# Supplementary Note: Stepwise Substitutions in a Minibinder against a CARD Domain-Containing Protein

The target is a CARD domain-containing protein from Euacanthomorphacea.

Target sequence: MAMYKLKSEQDRLCEWLSQDSSHIIKQCGDILSLNEFLEIQNQTCAPNKMQTLLKIIIQKGEETCQMFVDILRKNQEHYHQLQQFFNPTQCAESPTVAADSGSVVTTRRITGTKGKSLNITTDVSGSGSSQPGNIAGQVEQAHYIASGNSVICADNICNASIDGDINLSVTVNTSQVHSGRVNESLPSSQEPAVKMIRKHKDKLIACLMADCTFILNCVHTRDIITDREYQNLKDISQSEKTVINLLDLVMCKGQQSCTCLLEVLRESEVLKTYPQLRDIIKKTL

Starting minibinder sequence: SSYYSGKLNLDDEDVKLVLKIIRRELRELKRLAKENESPEAFRHYREMRRLFKRLLKLGKKKDRKKFEKVLRKMMKIYDKYIARFFERLRRANQ

Computed backbone of the complex, before any changes:
């Protein structure tokens, strides 16, 4: 849904694209009419030009919105912040090590050893990991600690200037060759809560539309949505559309918001309000 | 209204983009006139094409003041006489 994604990120896109408004306008030549181009150029500053551009793109409909998203995708080199638009799960702007942010538990530890000979061997015999060794150098490029089911050695070697050997050896029992599953050539985007809500979207709509006001109040009270988003959703007259827009909004907010929504759906008062939700939640556990 | 009377401040790259957009829109106007076999639509197309040829010449000379003046004239004529006519033709073909 390109249109909803553009609407939900409109303020951030406006800020990011204003850094070089002339460039993105030139890239939109195939999707703008002359009147539309001149309306944009009649604005006095880059933020107003970008706000006008986005308004026009959204008003022209889903096909134009998809073409604009394709333009944005091709221009990530020029606007690096667009990577946040296409990969909502980012630890990059949080000043934390990737292993901290977004990970539920990062057992970085085992620290500060001397450099010359540190050997950590993890032998997964039988089937169990007997012990996880956690030593790894802090490499700021380590953005992908995403493959949750494999054996992940999140060893952390902090601030060791080691020129010798740091051996981090993981041995899987050869009677059970641990082959890296094709965990989908998507190491760049691991959003299990978003995927879970998307997978069960139709069932969630059917359950939650029975009392959309109740679930809106629940998510608003827990700050999953803003006051403005709450008011906009309350103004929708159709319960089904209200729930659709709520789920789309939360999915667009990213993994953390979706995790919070799933926790709300597991609460006893919510399950009492939506009895059919138990079947959905039971299957997702 | 304000793009008819205000300064557009078009740089050389903006001029190239404007000409590209106008050329595309002229092709669409010609297509619609042909598909509807409308002599009136062809007259409007030819009027706009004549103005476009002036814009091409002024763009090559880099005479930005005259370029913007002719562009505003083109937009006034289009908005006043042509836009509703071609919009109706466009909707009828969808």

All structures and binding outcomes in this note are computational inferences, not measurements.

## Tyrosine in place of Ser5, alanine in place of Ile22, phenylalanine in place of Leu51

The first round changes three binder residues. Ser5, in the N-terminal loop, has no steady contact with the target. Ile22, on helix 1, packs against the target's Leu34. Leu51, on helix 2, lies away from the interface.

The triple variant outperforms the starting design in silico, and all three substitutions are carried forward. Tyr5 now hydrogen-bonds to the target's Asn35 and packs against Leu38, while the binder's Asp79, on helix 3, gains a hydrogen bond to Asn35. Ala22 keeps only a marginal contact with Leu34, and Phe51 touches nothing on the target. A larger side chain at position 5 probably helps by offering nonpolar surface that serine lacks, but the three changes are not separated.

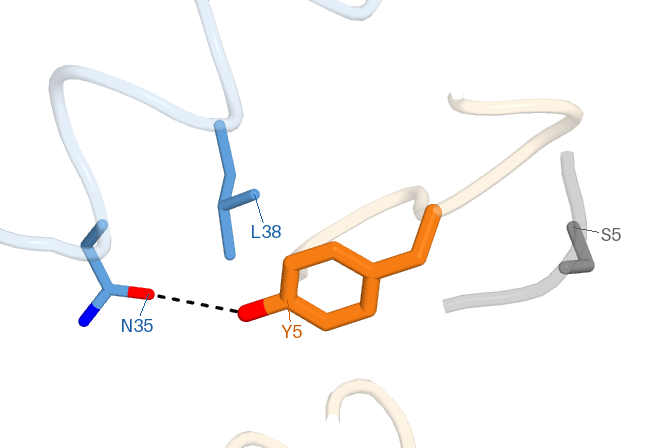
Tyrosine in place of Ser5, with the old side chain in gray, the new one in orange and the target's Asn35 and Leu38 in blue. These views use one predicted model apiece and draw its polar contacts as dashes; only those that persist from model to model count as bonds in the text.

## Methionine in place of Tyr5, isoleucine in place of Val18, aspartate in place of Glu25

This round replaces the new Tyr5, with its contacts to Asn35 and Leu38, and two helix 1 residues. Val18 packs against the target's Leu34 and Phe37. Glu25 packs against Ser33 and Leu34 and hydrogen-bonds to the backbone of Leu34.

The variant is predicted to bind more weakly than the best design so far, which stays unchanged. Met5 still packs against Leu38 but has no hydrogen bond to Asn35. Ile18 holds both of valine's contacts, and Asp25 keeps only the hydrogen bond. Nearby, the binder's Leu8, Asp14 and Asp79 lose contacts with Leu38, Phe37 and Asn35 respectively. This broader loosening may explain the result, though no single substitution can be blamed.

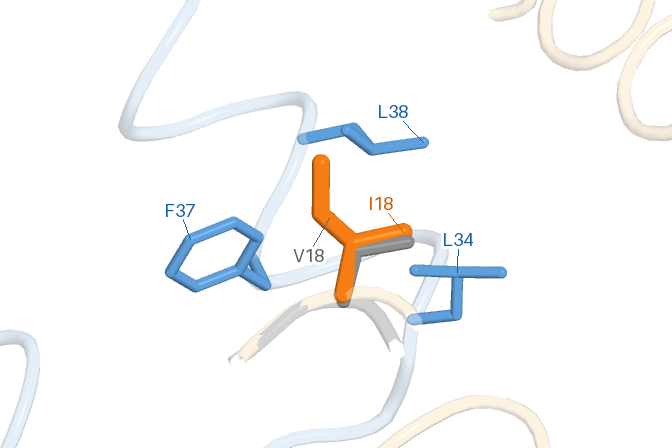
Isoleucine in place of Val18, shown with the target's Leu34, Phe37 and Leu38.

## Methionine in place of Tyr5, tyrosine in place of Arg49

Methionine is again placed at loop position 5, where Tyr5 touches Asn35 and Leu38. This time it is paired with a change at Arg49, a helix 2 residue with no steady target contact.

The calculation finds no real difference from the best design so far, which is retained. Met5 only grazes the target's Asn42, and Tyr49 makes no steady contact. The binder's neighboring Tyr4, however, now packs against Leu38. That replacement contact may offset what Tyr5 gave up.

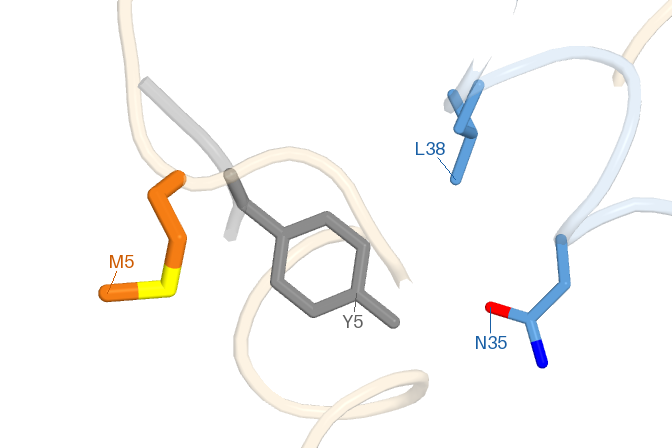
Methionine in place of Tyr5, shown with the target's Asn35 and Leu38.

## Valine in place of Ile21, glycine in place of Arg24

Both substitutions fall on helix 1. Ile21 packs against the target's Gly29, Ser33, Leu34 and Phe37. The side chain of Arg24 hydrogen-bonds to the backbone of Gly29, Asp30 and Leu32, and also packs against Asp30.

The pair is strongly disfavored by the calculation, and the best design so far stands. The model does not settle on a reliable arrangement, so no new contacts can be read from it. A plausible reason is that glycine has no side chain with which to replace arginine's hydrogen bonds or its positive charge beside Asp30. The milder trimming of isoleucine to valine may contribute too.

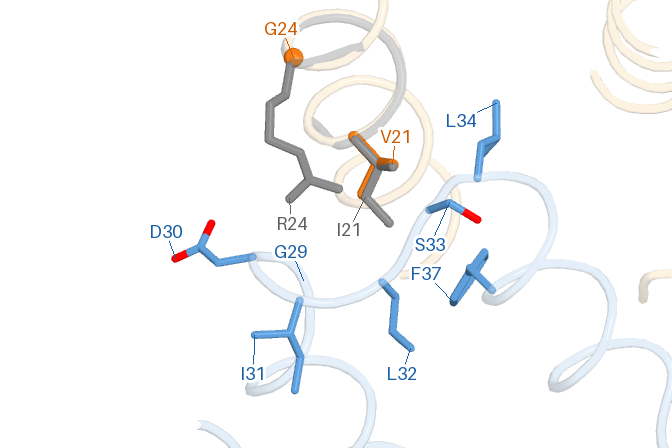
Valine in place of Ile21 and glycine in place of Arg24, shown with the target's Gly29, Asp30, Ile31, Leu32, Ser33, Leu34 and Phe37.

## Glycine in place of Leu8, threonine in place of Asp14, phenylalanine in place of Met75

Leu8, in the loop before helix 1, packs against the target's Leu38. Asp14, on helix 1, packs against Phe37 and hydrogen-bonds to Gln41. Met75, on helix 3, packs against Leu34, Asn35 and Leu38.

The variant is far inferior by the score, and none of its substitutions is kept. Gly8 makes no steady contact. Thr14 retains Phe37 but not the bond to Gln41, and Phe75 reaches the same three residues as methionine did. The binder's Asp79 also loses its hydrogen bond to Asn35. Loss of leucine's nonpolar side chain beside Leu38 is a likely factor, but the changes came together.

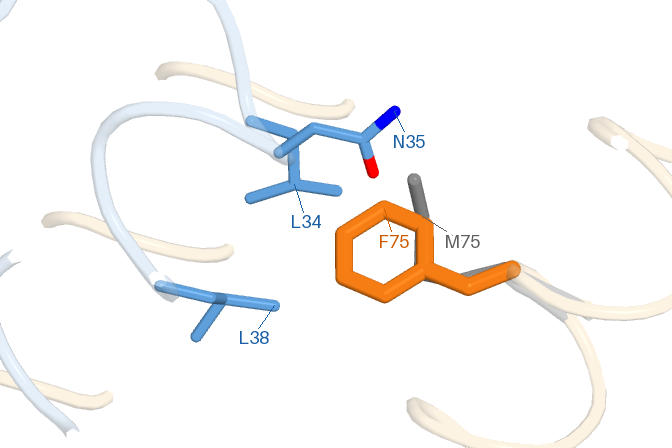
Phenylalanine in place of Met75, shown with the target's Leu34, Asn35 and Leu38.

## Phenylalanine in place of Val18, glutamine in place of Arg24, aspartate in place of Glu25

Three helix 1 positions change at once. Val18 packs against Leu34 and Phe37. Arg24 holds the backbone of Gly29, Asp30 and Leu32. Glu25 packs against Ser33 and Leu34 and bonds to the backbone of Leu34.

In silico, this variant underperforms the best design so far by a wide margin, and that design remains the reference. Phe18 actually gains a contact, with Leu38, and Ala22 now packs against Leu34. Asp25 keeps its backbone hydrogen bond. Gln24, by contrast, is left with one hydrogen bond, to Asp30, and Asp14 no longer packs against Phe37. Glutamine is polar but uncharged, so it probably cannot stand in for arginine next to an acidic residue.

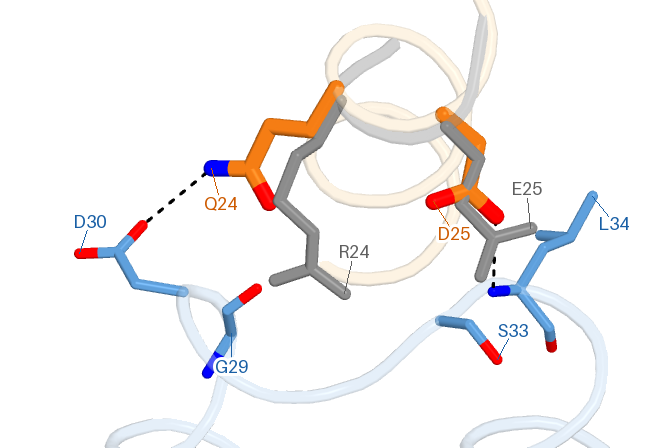
Glutamine in place of Arg24 and aspartate in place of Glu25, shown with the target's Gly29, Asp30, Ser33 and Leu34.

## Tryptophan in place of Glu25, tyrosine in place of Met75, asparagine in place of Asp79

Glu25 makes its usual contacts with Ser33 and Leu34. On helix 3, Met75 packs against Leu34, Asn35 and Leu38, and Asp79 hydrogen-bonds to Asn35.

The predicted binding is much weaker, and the best design so far is unchanged. Trp25 has no steady contact, and Tyr75 keeps only Asn35. Asn79 preserves its hydrogen bond. Elsewhere, Leu8 moves from Leu38 to Asn42, and Asp14 loses Phe37. Tryptophan is bulky and lacks glutamate's acidic group, which may be why the hydrogen bond to Leu34 disappears; the share due to Tyr75 is unknown.

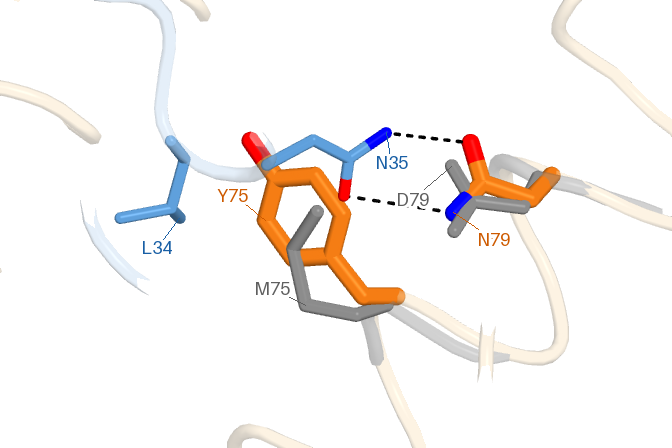
Tyrosine in place of Met75 and asparagine in place of Asp79, shown with the target's Leu34 and Asn35.

## Leucine in place of Tyr3, alanine in place of Asp14, glutamate in place of Ile21

Tyr3 is a loop residue without a steady target contact. Asp14 touches Phe37 and Gln41, and Ile21 packs against Gly29, Ser33, Leu34 and Phe37.

The score places this variant far below the best design so far, which is kept. No dependable binding arrangement emerges, so the new contacts are unknown. The likeliest problem is Glu21, which would put a negative charge among the nonpolar side chains of Leu34 and Phe37.

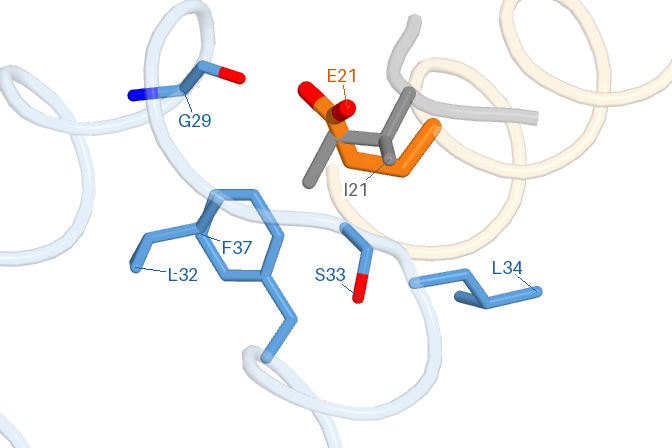
Glutamate in place of Ile21, shown with the target's Gly29, Leu32, Ser33, Leu34 and Phe37.

## Lysine in place of Tyr4, phenylalanine in place of Leu17, methionine in place of Leu71

Tyr4, in the loop, packs against the target's Asn42. Leu17, on helix 1, packs against Ile25, Lys26 and Phe37. Leu71, on helix 3, packs against Leu38.

The calculation disfavors the combination, and all three original residues stay. Lys4 has no steady contact. Phe17 keeps leucine's contacts and adds Gly29, while Met71 still packs against Leu38. The losses lie alongside: Asp14 leaves Phe37, Leu8 exchanges Leu38 for Asn42, and Lys20 loses its salt bridge with Asp30. Losing that attraction between opposite charges may weigh against the variant, though its cause among the three changes is unclear.

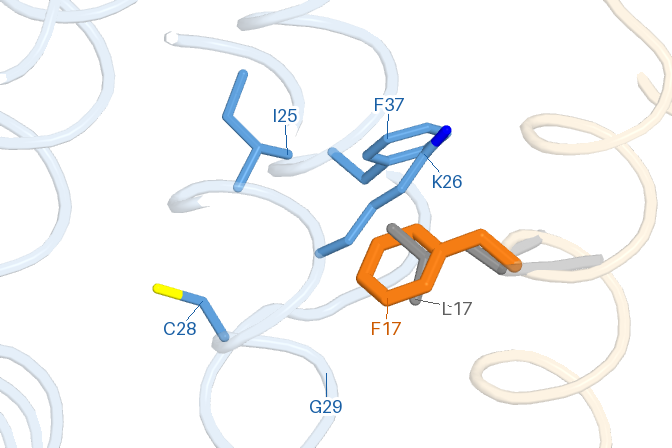
Phenylalanine in place of Leu17, shown with the target's Ile25, Lys26, Cys28, Gly29 and Phe37.

## Arginine in place of Gly6, glutamate in place of Asp14

Gly6, in the loop, uses its own backbone to hydrogen-bond to the target's Asn42. Asp14 packs against Phe37 and hydrogen-bonds to Gln41.

This pair is superior by the score to the best design so far, and both substitutions are carried forward. The side chain of Arg6 packs against Asn42 and hydrogen-bonds to both its side chain and its backbone. Glu14 keeps Phe37 but gives up Gln41, and Leu8 shifts from Leu38 to Asn42. The gain probably owes something to arginine's long, polar side chain, which can engage Asn42 in ways glycine cannot.

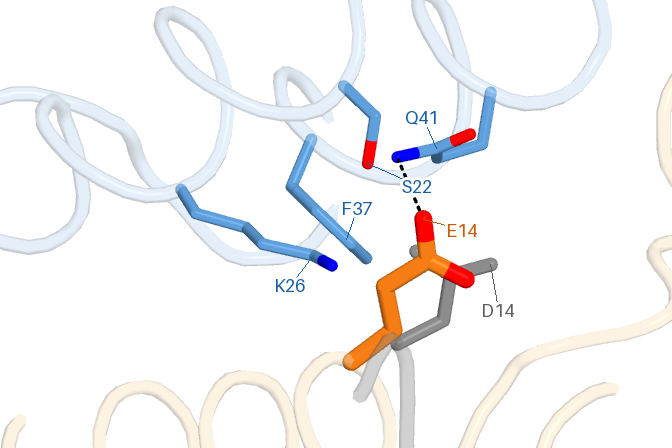
Glutamate in place of Asp14, shown with the target's Ser22, Lys26, Phe37 and Gln41.

## Tyrosine in place of Arg6, tryptophan in place of Leu71, leucine in place of Asp79

The new Arg6 is replaced, along with its contacts to Asn42. On helix 3, Leu71 packs against Leu38 and Asp79 hydrogen-bonds to Asn35.

The variant is predicted to bind far more weakly, and the best design so far holds. The model gives no trustworthy placement. One plausible contributor is Leu79, whose nonpolar side chain cannot hydrogen-bond to Asn35, but the three changes cannot be untangled.

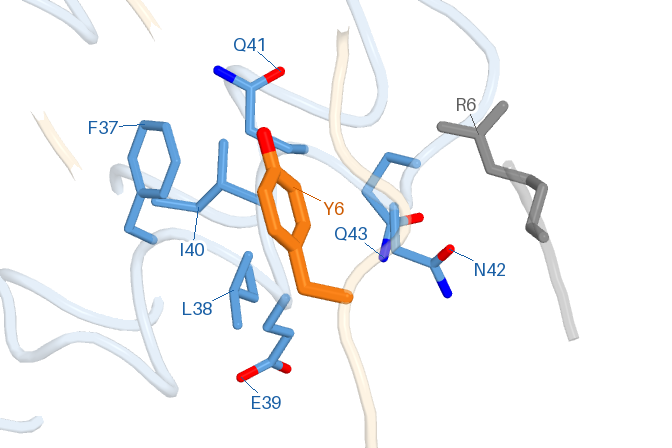
Tyrosine in place of Arg6, shown with the target's Phe37, Leu38, Glu39, Ile40, Gln41, Asn42 and Gln43.

## Glycine in place of Arg6, proline in place of Ala83

Glycine returns to position 6, where Arg6 contacts Asn42. Ala83, on helix 3, has no steady target contact.

Compared with the best design so far, the variant is inferior by the score, so Arg6 and Ala83 remain. Gly6 recovers only the hydrogen bond from its own backbone to Asn42, Pro83 touches nothing, and Asp79 loses Asn35. Missing side-chain contacts at position 6 fit the weaker prediction, but proline's share is not isolated.

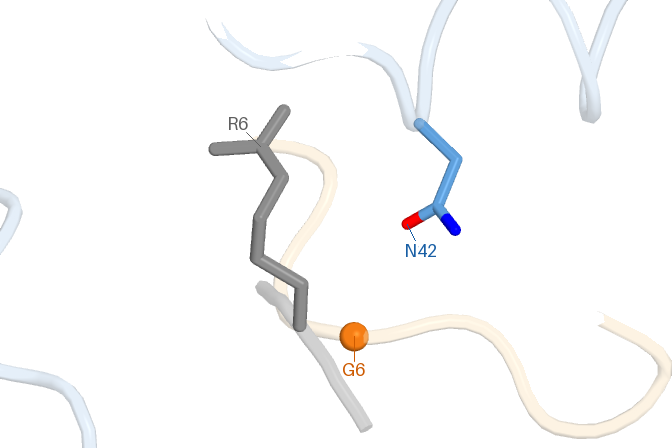
Glycine in place of Arg6, shown with the target's Asn42.

## Methionine in place of Tyr5, glycine in place of Lys62

In the current model, Tyr5 no longer has a steady target contact. Lys62, in a loop far along the binder, has none either.

The score is essentially unchanged, and the best design so far is retained. Neither Met5 nor Gly62 makes a steady contact, which fits the neutral result.

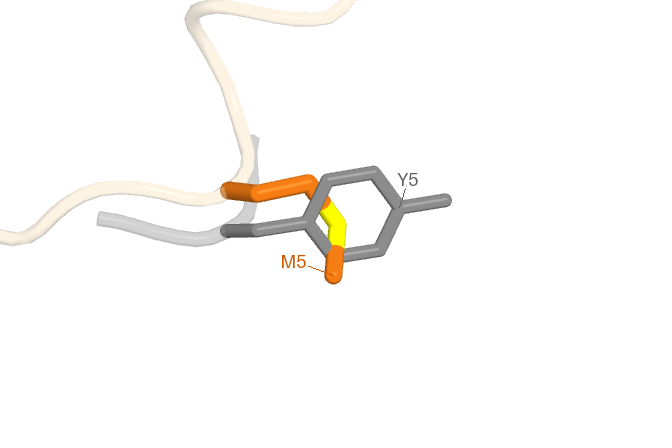
Methionine in place of Tyr5, with no target residue close enough to be drawn.

## Methionine in place of Tyr5, arginine in place of Lys57

Methionine is tried at position 5 once more, now with a change at Lys57 on helix 2. Neither original residue steadily touches the target.

Again the calculation favors neither version, and the reference does not change. Met5 and Arg57 remain without steady contacts. Arg6 additionally packs against the target's Thr44, with no visible benefit to the score.

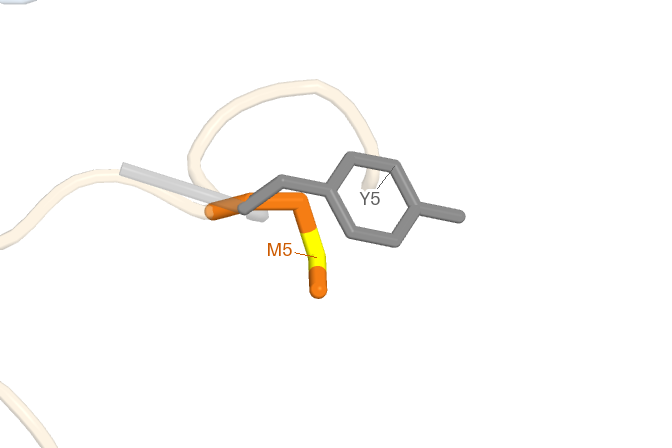
Methionine in place of Tyr5, with no target residue close enough to be drawn.

## Aspartate in place of Glu25, glycine in place of Lys62

Glu25 packs against Ser33 and Leu34 and bonds to the backbone of Leu34. Lys62 has no steady target contact.

Predicted binding is on a par with the best design so far, which is kept. Asp25 loses its packing against Leu34 but retains Ser33 and the backbone hydrogen bond. The shared acidic group probably explains why the shorter side chain is tolerated.

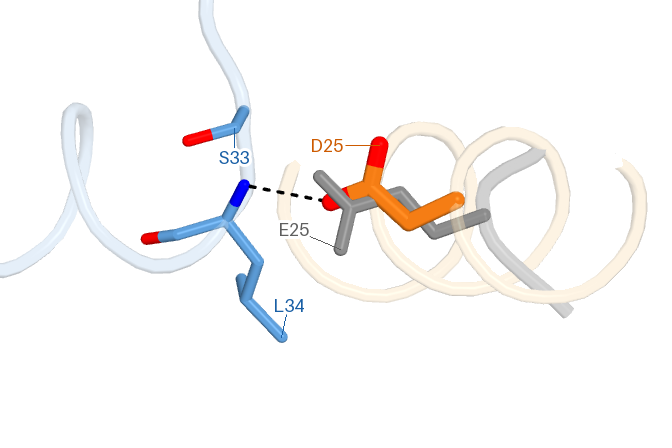
Aspartate in place of Glu25, shown with the target's Ser33 and Leu34.

## The overall best design

The best design overall carries Tyr5, Arg6, Glu14, Ala22 and Phe51. It is predicted to bind far more tightly than the starting design.

Final minibinder sequence: SSYYYRKLNLDDEEVKLVLKIARRELRELKRLAKENESPEAFRHYREMRRFFKRLLKLGKKKDRKKFEKVLRKMMKIYDKYIARFFERLRRANQ

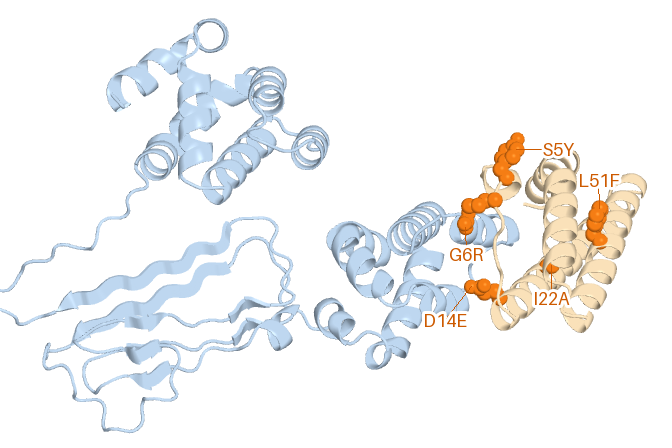
The whole final complex, with the target in pale blue, the binder in pale orange and the side chains that differ from the start as orange spheres.

## What this target wants from a binder

The predictions favor a helix 1 with a nonpolar face against the target's Leu34 and Phe37, supplied by Leu17, Val18 and Ile21. An acidic residue at position 21 is best avoided. Larger side chains at 17 and 18 keep their contacts, yet appear only in weaker combinations.

At the end of that helix, Arg24 suits the loop from Gly29 to Leu32. Both variants lacking it score far worse, though always with other changes present. Position 25 wants an acid: aspartate can serve, whereas tryptophan loses the contacts.

In the N-terminal loop, a long polar side chain such as Arg6 suits Asn42. Tyrosine and methionine at position 5 look interchangeable in the final setting. Position 14 needs contact with Phe37 more than a bond to Gln41, since the best design does without the latter.

On helix 3, Leu71 and Met75 supply nonpolar contacts, and Asp79 can hydrogen-bond to Asn35. Replacements there coincide with weaker predictions, but never in isolation, so caution is advised rather than a firm rule.